# Fitting an antibody to a STAS domain-containing protein

A lone cysteine, in a loop just past a helix, marks the binding site on this STAS domain-containing protein. The binder is an antibody Fv with a heavy chain (HC) and a light chain (LC).

Target: MSLIFKGNVAHLVDQVTVEDAETLLEWLTQQPVGKVNLKKLEHLHAANLQVLMATCPKVTAWPANPDTRAWLDAALQQS

Starting design: VH: EVQLVESGGGLVQPGGSLRLSCAASGLTISDYTMRWVRQAPGKGLEWVSLINIHGGTHYADSVKGRFIISRHNSKNILYLQMNSLRAEDTAVYFCARGSRNLSLDVWGQGTAVTVSA VL: DIQLTQSPSFLSASVGDRVTITCRASQGVLSVLAWYQQKPGRAPKLLIYAASRLQSGVPSRFSGSGSGTVFTLTISSLQPEDFATYYCQQLLDFSATFGQGTKLEIK

In silico complex, binder last:
């Protein structure tokens, strides 16, 4: 499963693709305080990056994968 | 109960500067993406700038490098510093709250800015 | 930037009429589209968010539909207070683009 929702946290796991973007968007916009856990994230399609930048969720854990972490840290710091 | 009130508009010469303020009550501006939107006389709505909950800022190309959005969290005031003003910046400027459902659900009344020689 | 084009730009209608306004995006915006009503000298008022969700306090005669690139706002039975200018806005990216507006006038 690429998206796992636990309480008020969305876990983005492994490969999060274009097909996940509407589901992620709907979930994050319905939360009073939306949070994302990116620890197990390996790949994120650009559509989902747009969703994260638009909704500005709190990041509870950053990717363990260092390349993914560096890229997302740079992109989300600006949002 | 929730209210945004803009101020600081007026008449200014081209090349001049002006700082707009947006005072918020019934909401904490640092909890939301806050935006400036403008409307030239007889024209449509045009986005200007935003500051998000993380302090990140973004600008429309037409104002980038000339306008600076900021906020004072303890005073609960949003600012727009407008430098190097041009005639095409003449507009009513609104501040607006970006809701978590990705819409502008609270708007101020607007403050008018006129840039003319 | 994502361009939004509204059609029609002007619409003349009578009280009781059903009207539909279309907003077309130059690229997909998922369902991140809002509709606003603005009367002269007033701030815009949010009507619809997330393409189809009715904002609290907005009459149920207003509805929205669509996703991706084509969206509609429908007013099922016009009331005198509905004569205004209507704007769509995408909020998927930072450009947060507005449509050019649709002016709805009394016939």
């Amino acid at each position: 499963m690429s998206l796992i929702f636990k309480g008020n946290v969305a876990h983005l796991v492994d490969q999060v693709t274009v097909e996940d973007a509407e589901t992620l968007l709907e979930w994050l916009t319905q939360q009073p305080v939306g949070k994302v856990n990116l620890k197990k994230l390996e790949h994120l399609h650009a559509a989902n990056l747009q969703v994260l930048m638009a909704t500005c969720p709190k990041v509870t854990a950053w990717p363990a994968n260092p390349d993914t972490r560096a890229w997302l840290d740079a992109a989300l710091q600006q949002s | 109960e929730v209210q945004l009130v803009e101020s600081g508009g007026g008449l200014v010469q081209p090349g001049g500067s002006l700082r707009l303020s947006c005072a918020a009550s019934g909401l904490t501006i640092s909890d939301y993406t806050m935006r400036w939107v403008r409307q030239a006389p007889g024209k449509g709505l045009e986005w200007v700038s935003l500051i998000n909950i993380h302090g990140g800022t973004h600008y429309a190309d037409s104002v980038k490098g000339r306008f600076i959005i900021s906020r004072h969290n303890s005073k609960n005031i949003l600012y727009l510093q407008m430098n190097s003003l041009r005639a095409e910046d003449t507009a009513v400027y609104f501040c607006a709250r970006g809701s978590r459902n990705l819409s502008l659900d609270v708007w101020g009344q607007g403050t008018a800015v006129t840039v003319s020689a | 930037d994502i361009q939004l084009t509204q059609s029609p730009s002007f619409l003349s209608a009578s009280v009781g009429d059903r009207v539909t306004i279309t907003c077309r995006a130059s690229q997909g915006v998922l369902s991140v589209l809002a509709w606003y009503q603005q009367k002269p000298g007033r701030a815009p008022k949010l009507l619809i968010y997330a393409a189809s969700r009715l904002q609290s306090g907005v009459p149920s005669r207003f509805s929205g539909s669509g996703s991706g690139t084509v969206f509609t706002l429908t007013i099922s039975s016009l009331q005198p207070e509905d004569f205004a200018t209507y704007y769509c806005q995408q909020l998927l990216d930072f450009s947060a683009t507005f449509g050019q507006g649709t002016k709805l006038e009394i016939k």

Every structure and binding outcome here comes from computation, not experiment. Numbering is sequential along each chain rather than following an antibody scheme. Each trial alters the template, meaning the best design so far.

## 1. What does HC N52L do in CDR-H2?

Prediction: a plain loss. HC N52 rests against target C56, whereas leucine lies against target S79, and HC I53 loses C56 too. LC S31 gains a backbone hydrogen bond to target E22, but the bulkier side chain seems to unseat the loop from the cysteine.

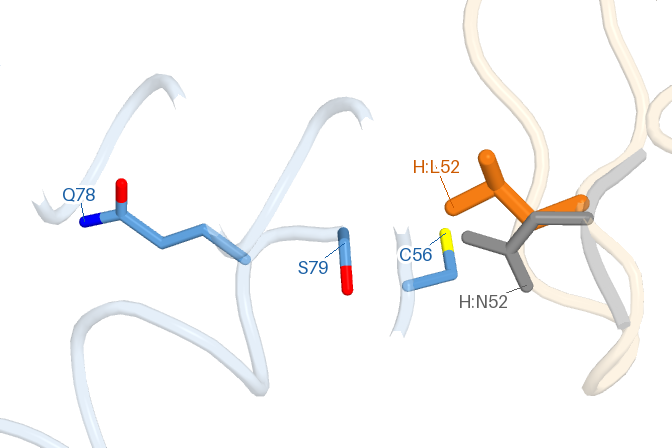
HC N52L near target C56, Q78 and S79, with the old side chain gray, the new one orange and target residues blue. The close-ups each come from a single predicted structure, whose polar contacts are dashed; the description keeps to bonds found in a majority of the models.

## 2. What follows from HC R100K, HC L102A and LC L92S?

Prediction: affinity falls sharply, and no reliable pose emerges. In the template, HC R100 lies against target P32 and hydrogen-bonds to its backbone, HC L102 covers target T29, A54 and T55, and LC L92 meets target Q50. All three swaps shrink contacting side chains, so any could be responsible.

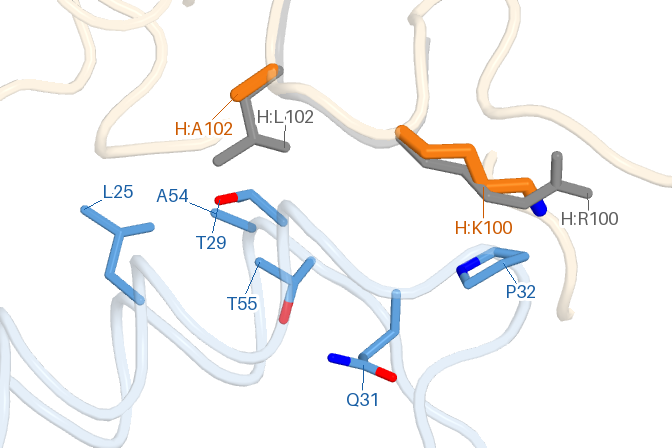
HC R100K and L102A, overlaid on the template's pose, near target T29, P32, A54 and T55.

## 3. How does LC S31T fare in CDR-L1?

Prediction: binding is essentially unchanged. Serine and threonine both just graze target E22 and L25, so the extra methyl probably has little to press against.

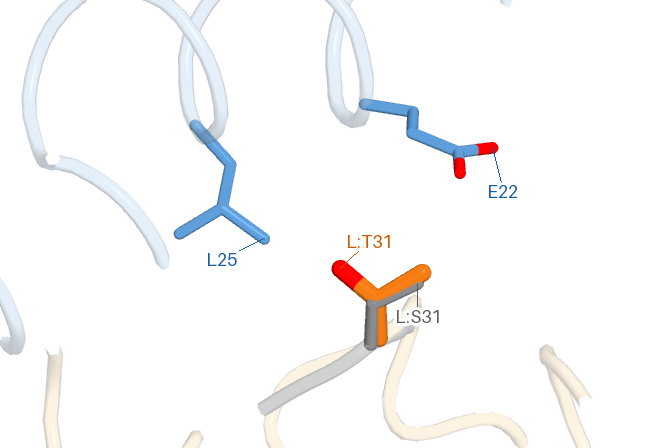
LC S31T beside target E22 and L25.

## 4. What does HC L102H do in CDR-H3?

Prediction: a large loss from a single swap. The variant cannot be placed with confidence. Leucine's flexible hydrocarbon probably suits the methyl groups of target T29, A54 and T55 better than a flat, polar ring does.

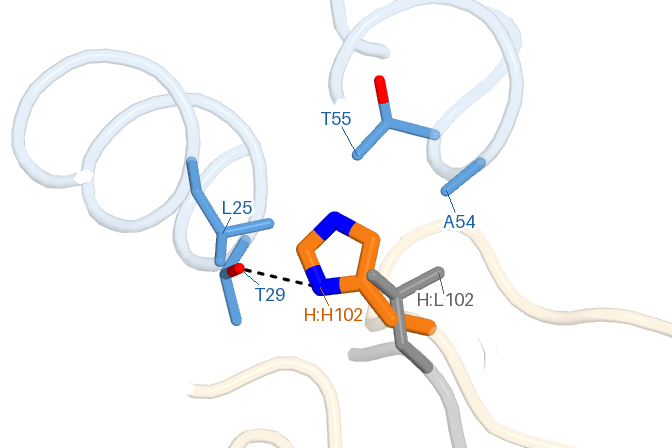
HC L102H near target L25, T29, A54 and T55.

## 5. What about HC I53Y with LC L30F, V32L and L92G?

Prediction: the variant badly underperforms in silico, with no dependable pose. Originally HC I53 touches target C56, LC L30 spans target A21, E22 and L25, and LC V32 shares L25. Larger side chains may crowd these surfaces, while glycine removes the packing on target Q50. Their effects cannot be separated.

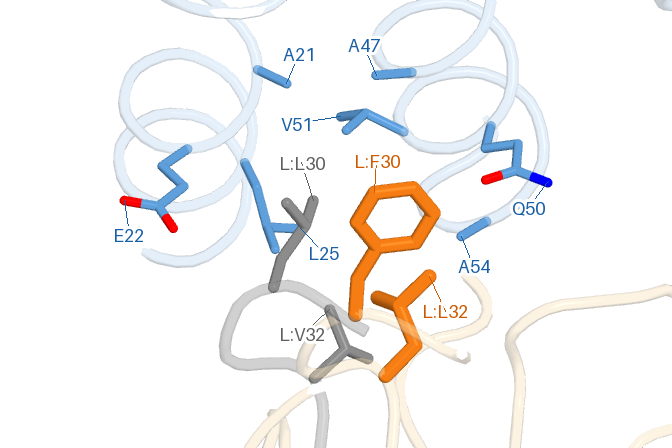
LC L30F and V32L near target A21, E22 and L25.

## 6. How do HC G56D and R100N fare with LC L30Q and V32I?

Prediction: binding is greatly reduced, and the pose is uncertain. Asparagine lacks arginine's reach toward target P32, and glutamine brings polarity beside target L25. Either might hurt, as might the larger LC I32 or a charge where HC G56 skimmed target Q78 and S79.

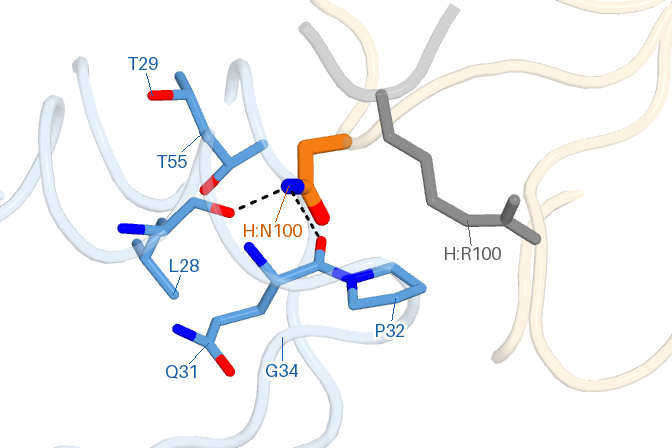
HC R100N near target T29, Q31, P32 and T55.

## 7. What does LC S31N change?

Prediction: affinity holds about level. Asparagine brushes target L25 and no longer reaches E22. Elsewhere, HC H54 gains a hydrogen bond to the target C56 backbone, without evident benefit. LC position 31 appears to tolerate small polar residues.

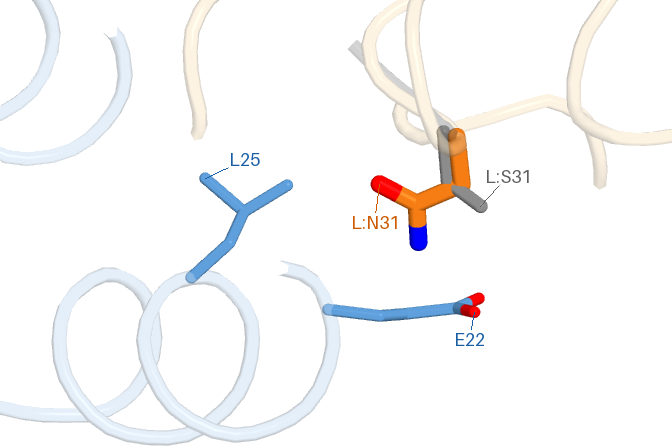
LC S31N beside target E22 and L25.

## 8. What comes of HC T33Y, H54K and T57Q with LC F94Q?

Prediction: a clear loss, with no trustworthy pose. HC T33 and H54 only skirt target C56, and HC T57 has no steady partner. LC F94 packs against target M53 and S79, making its lost ring a plausible but unproven cause.

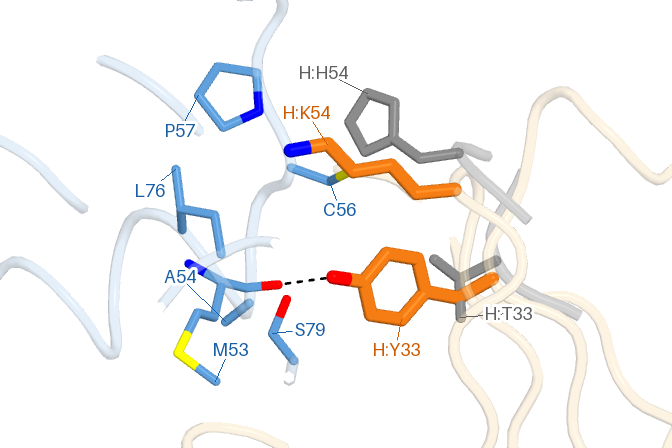
HC H54K and T33Y near target M53, C56 and P57.

## 9. What does LC L91G do in CDR-L3?

Prediction: no appreciable change. Leucine and glycine alike hardly reach target A54, suggesting that this side chain adds little to the interface.

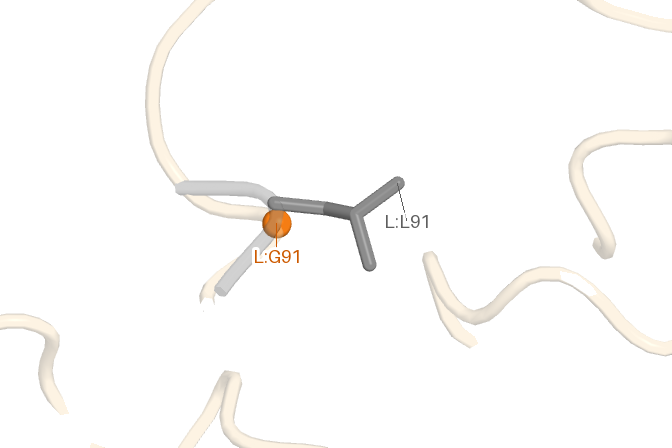
LC L91G, with no target residue close enough to draw.

## 10. How does HC R100M fare with LC L91A and L92G?

Prediction: affinity drops steeply, and the pose is unresolved. Methionine cannot donate arginine's hydrogen bond to target P32, and glycine leaves no side chain for target Q50. Since LC position 91 tolerated glycine, these two swaps are the likelier causes.

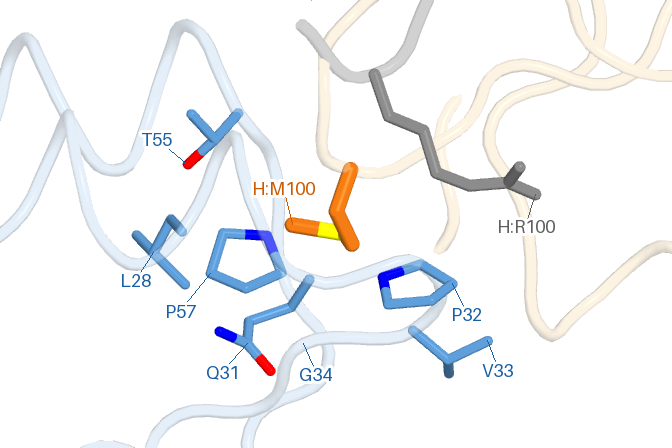
HC R100M near target Q31, P32 and T55.

## 11. What follows from HC H58S and N101H with LC D93G and F94Y?

Prediction: binding is plainly improved, and this becomes the template. LC G93 forms a backbone-to-backbone hydrogen bond with target Q50, which aspartate only grazed. LC Y94 keeps target M53, adds Q77, and hydrogen-bonds to the backbones of A75 and L76. Glycine's flexibility and tyrosine's hydroxyl may both help, though neither is tested alone.

HC S58 gives up histidine's bond to the target Q78 backbone, HC R100 loses its bond to target P32, and HC position 101 still just brushes target T29. Meanwhile, HC H54 settles against target Q78 and bonds to the C56 and P57 backbones.

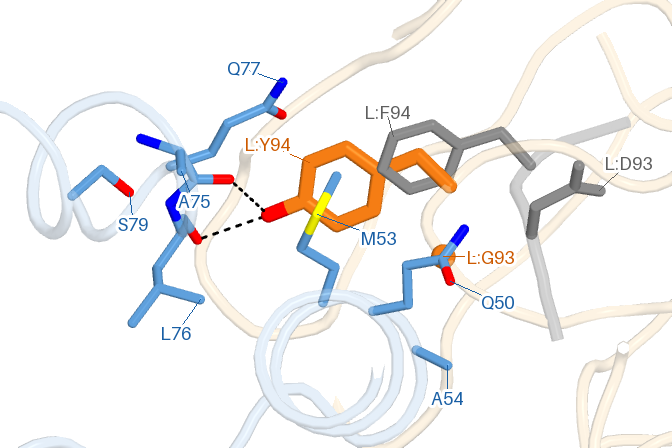
LC F94Y and D93G near target Q50, M53, A75, L76 and Q77.

## 12. What does LC A96G do in CDR-L3?

Prediction: a clear gain, so the swap joins the template. Neither residue steadily touches the target, but HC H101 now hydrogen-bonds to the target T29 backbone. Removing a methyl may let the neighbouring loops settle differently.

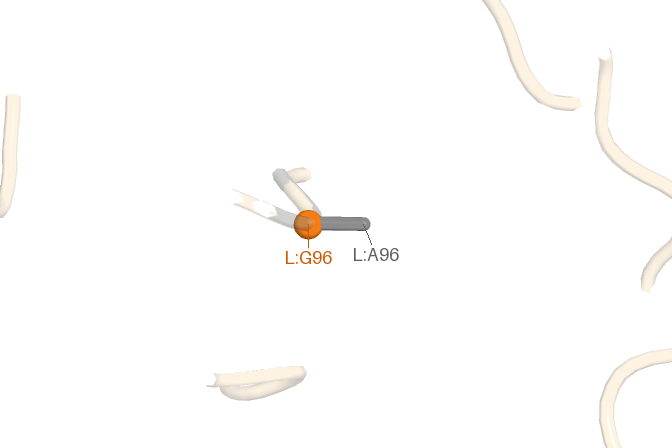
LC A96G, with no target residue near enough to show.

## 13. How does HC I53P fare in CDR-H2?

Prediction: binding stays much the same, and the template is kept. Proline's nonpolar ring rests on target C56 as isoleucine did. HC H54 loses its bond to the C56 backbone at little apparent cost.

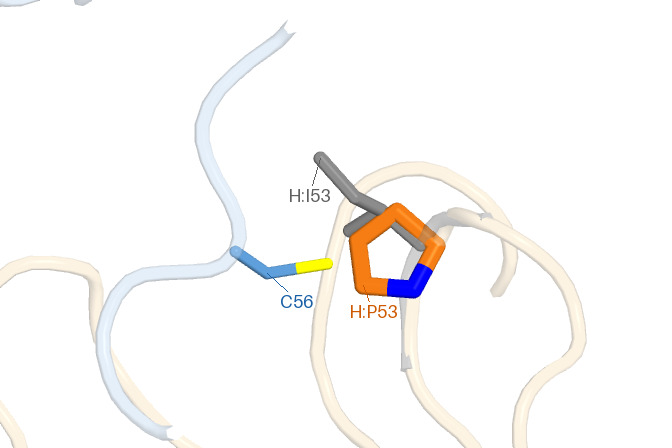
HC I53P beside target C56.

## 14. What about HC T57V and H101F with LC L92Y?

Prediction: a large loss. In the template, HC T57 makes a backbone hydrogen bond to target Q77, which disappears with valine. HC F101 lies against target T29 but cannot make histidine's bond, although HC R100 picks one up there.

LC Y92 keeps target Q50 and bonds to the A47 backbone, but drops leucine's contact with V51. LC G93 loses its bond to target Q50, and HC H54 lets go of target Q78. The new contacts apparently fail to repay this wider disruption.

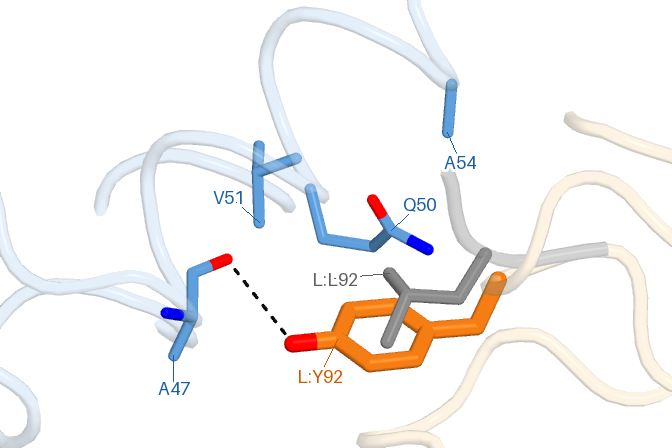
LC L92Y near target A47, Q50, V51 and A54.

## 15. What comes of HC L102Q with LC S31R and G93T?

Prediction: binding is strongly reduced. HC Q102 retains target T55 but loses T29 and A54. LC R31 finds no steady partner, and LC T93 lacks glycine's backbone bond to target Q50. Heavy-chain hydrogen bonds to target T29, Q77 and Q78 also vanish. Blame is not isolated, but the result fits a need for leucine at HC position 102.

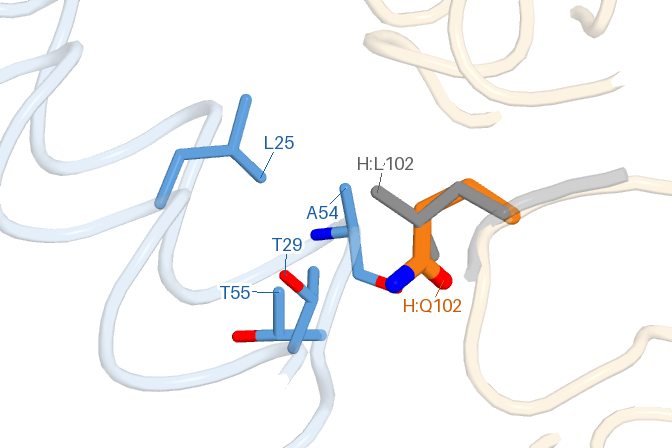
HC L102Q near target L25, T29, A54 and T55.

## 16. How do HC I53P and G56N fare with LC Q27A?

Prediction: the variant clearly outperforms the template in silico and replaces it. HC P53 keeps target C56, HC N56 grazes target L76 as well as Q77, and LC position 27 still has no steady contact. LC Y94 gains packing on target Q78, while HC H54 loses Q78 and its bond to the C56 backbone. Proline alone was neutral, and these contacts do not readily explain the gain.

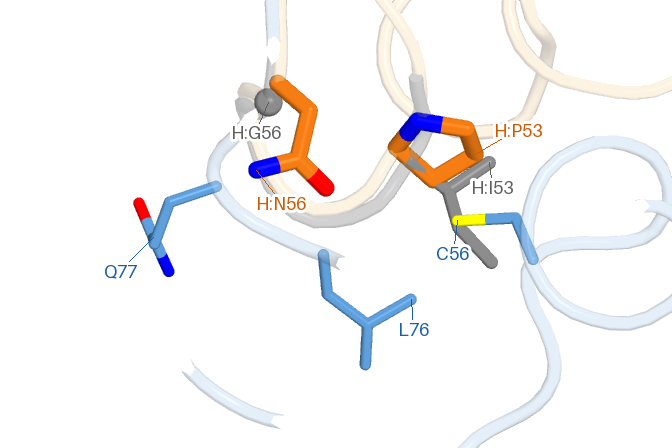
HC I53P and G56N near target C56, L76 and Q77.

## What this target wants

The best design comes from trial 16, with a confidently modelled interface and predicted binding far better than the start. It carries HC I53P, G56N, H58S and N101H, plus LC Q27A, D93G, F94Y and A96G.

Final design: VH: EVQLVESGGGLVQPGGSLRLSCAASGLTISDYTMRWVRQAPGKGLEWVSLINPHGNTSYADSVKGRFIISRHNSKNILYLQMNSLRAEDTAVYFCARGSRHLSLDVWGQGTAVTVSA VL: DIQLTQSPSFLSASVGDRVTITCRASAGVLSVLAWYQQKPGRAPKLLIYAASRLQSGVPSRFSGSGSGTVFTLTISSLQPEDFATYYCQQLLGYSGTFGQGTKLEIK

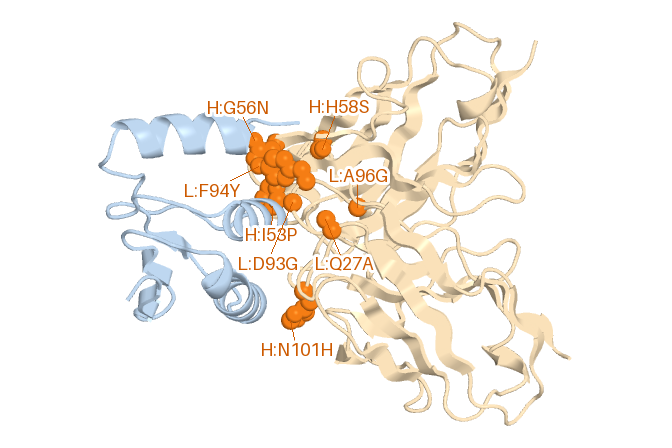
The final complex, with the target pale blue, the binder pale orange and changed side chains as orange spheres.

The predictions favor aliphatic side chains on the target's helices. The firmest case is HC L102 on target T29, A54 and T55. LC L30 and V32 around target L25, LC L92 on target Q50 and V51, and HC R100 on target P32 also look worth keeping, though they were changed only in groups.

Around target C56, the models favor HC N52, with isoleucine or proline at HC position 53. They also favor partners for the target's exposed backbone: HC H54 for P57, HC H101 for T29, LC G93 for Q50, and LC Y94 for L76, its ring also covering M53. Glycine at LC position 96 seems to help indirectly.

Avoid leucine at HC position 52 and small or polar replacements for HC L102, and be wary of shrinking or enlarging LC L92.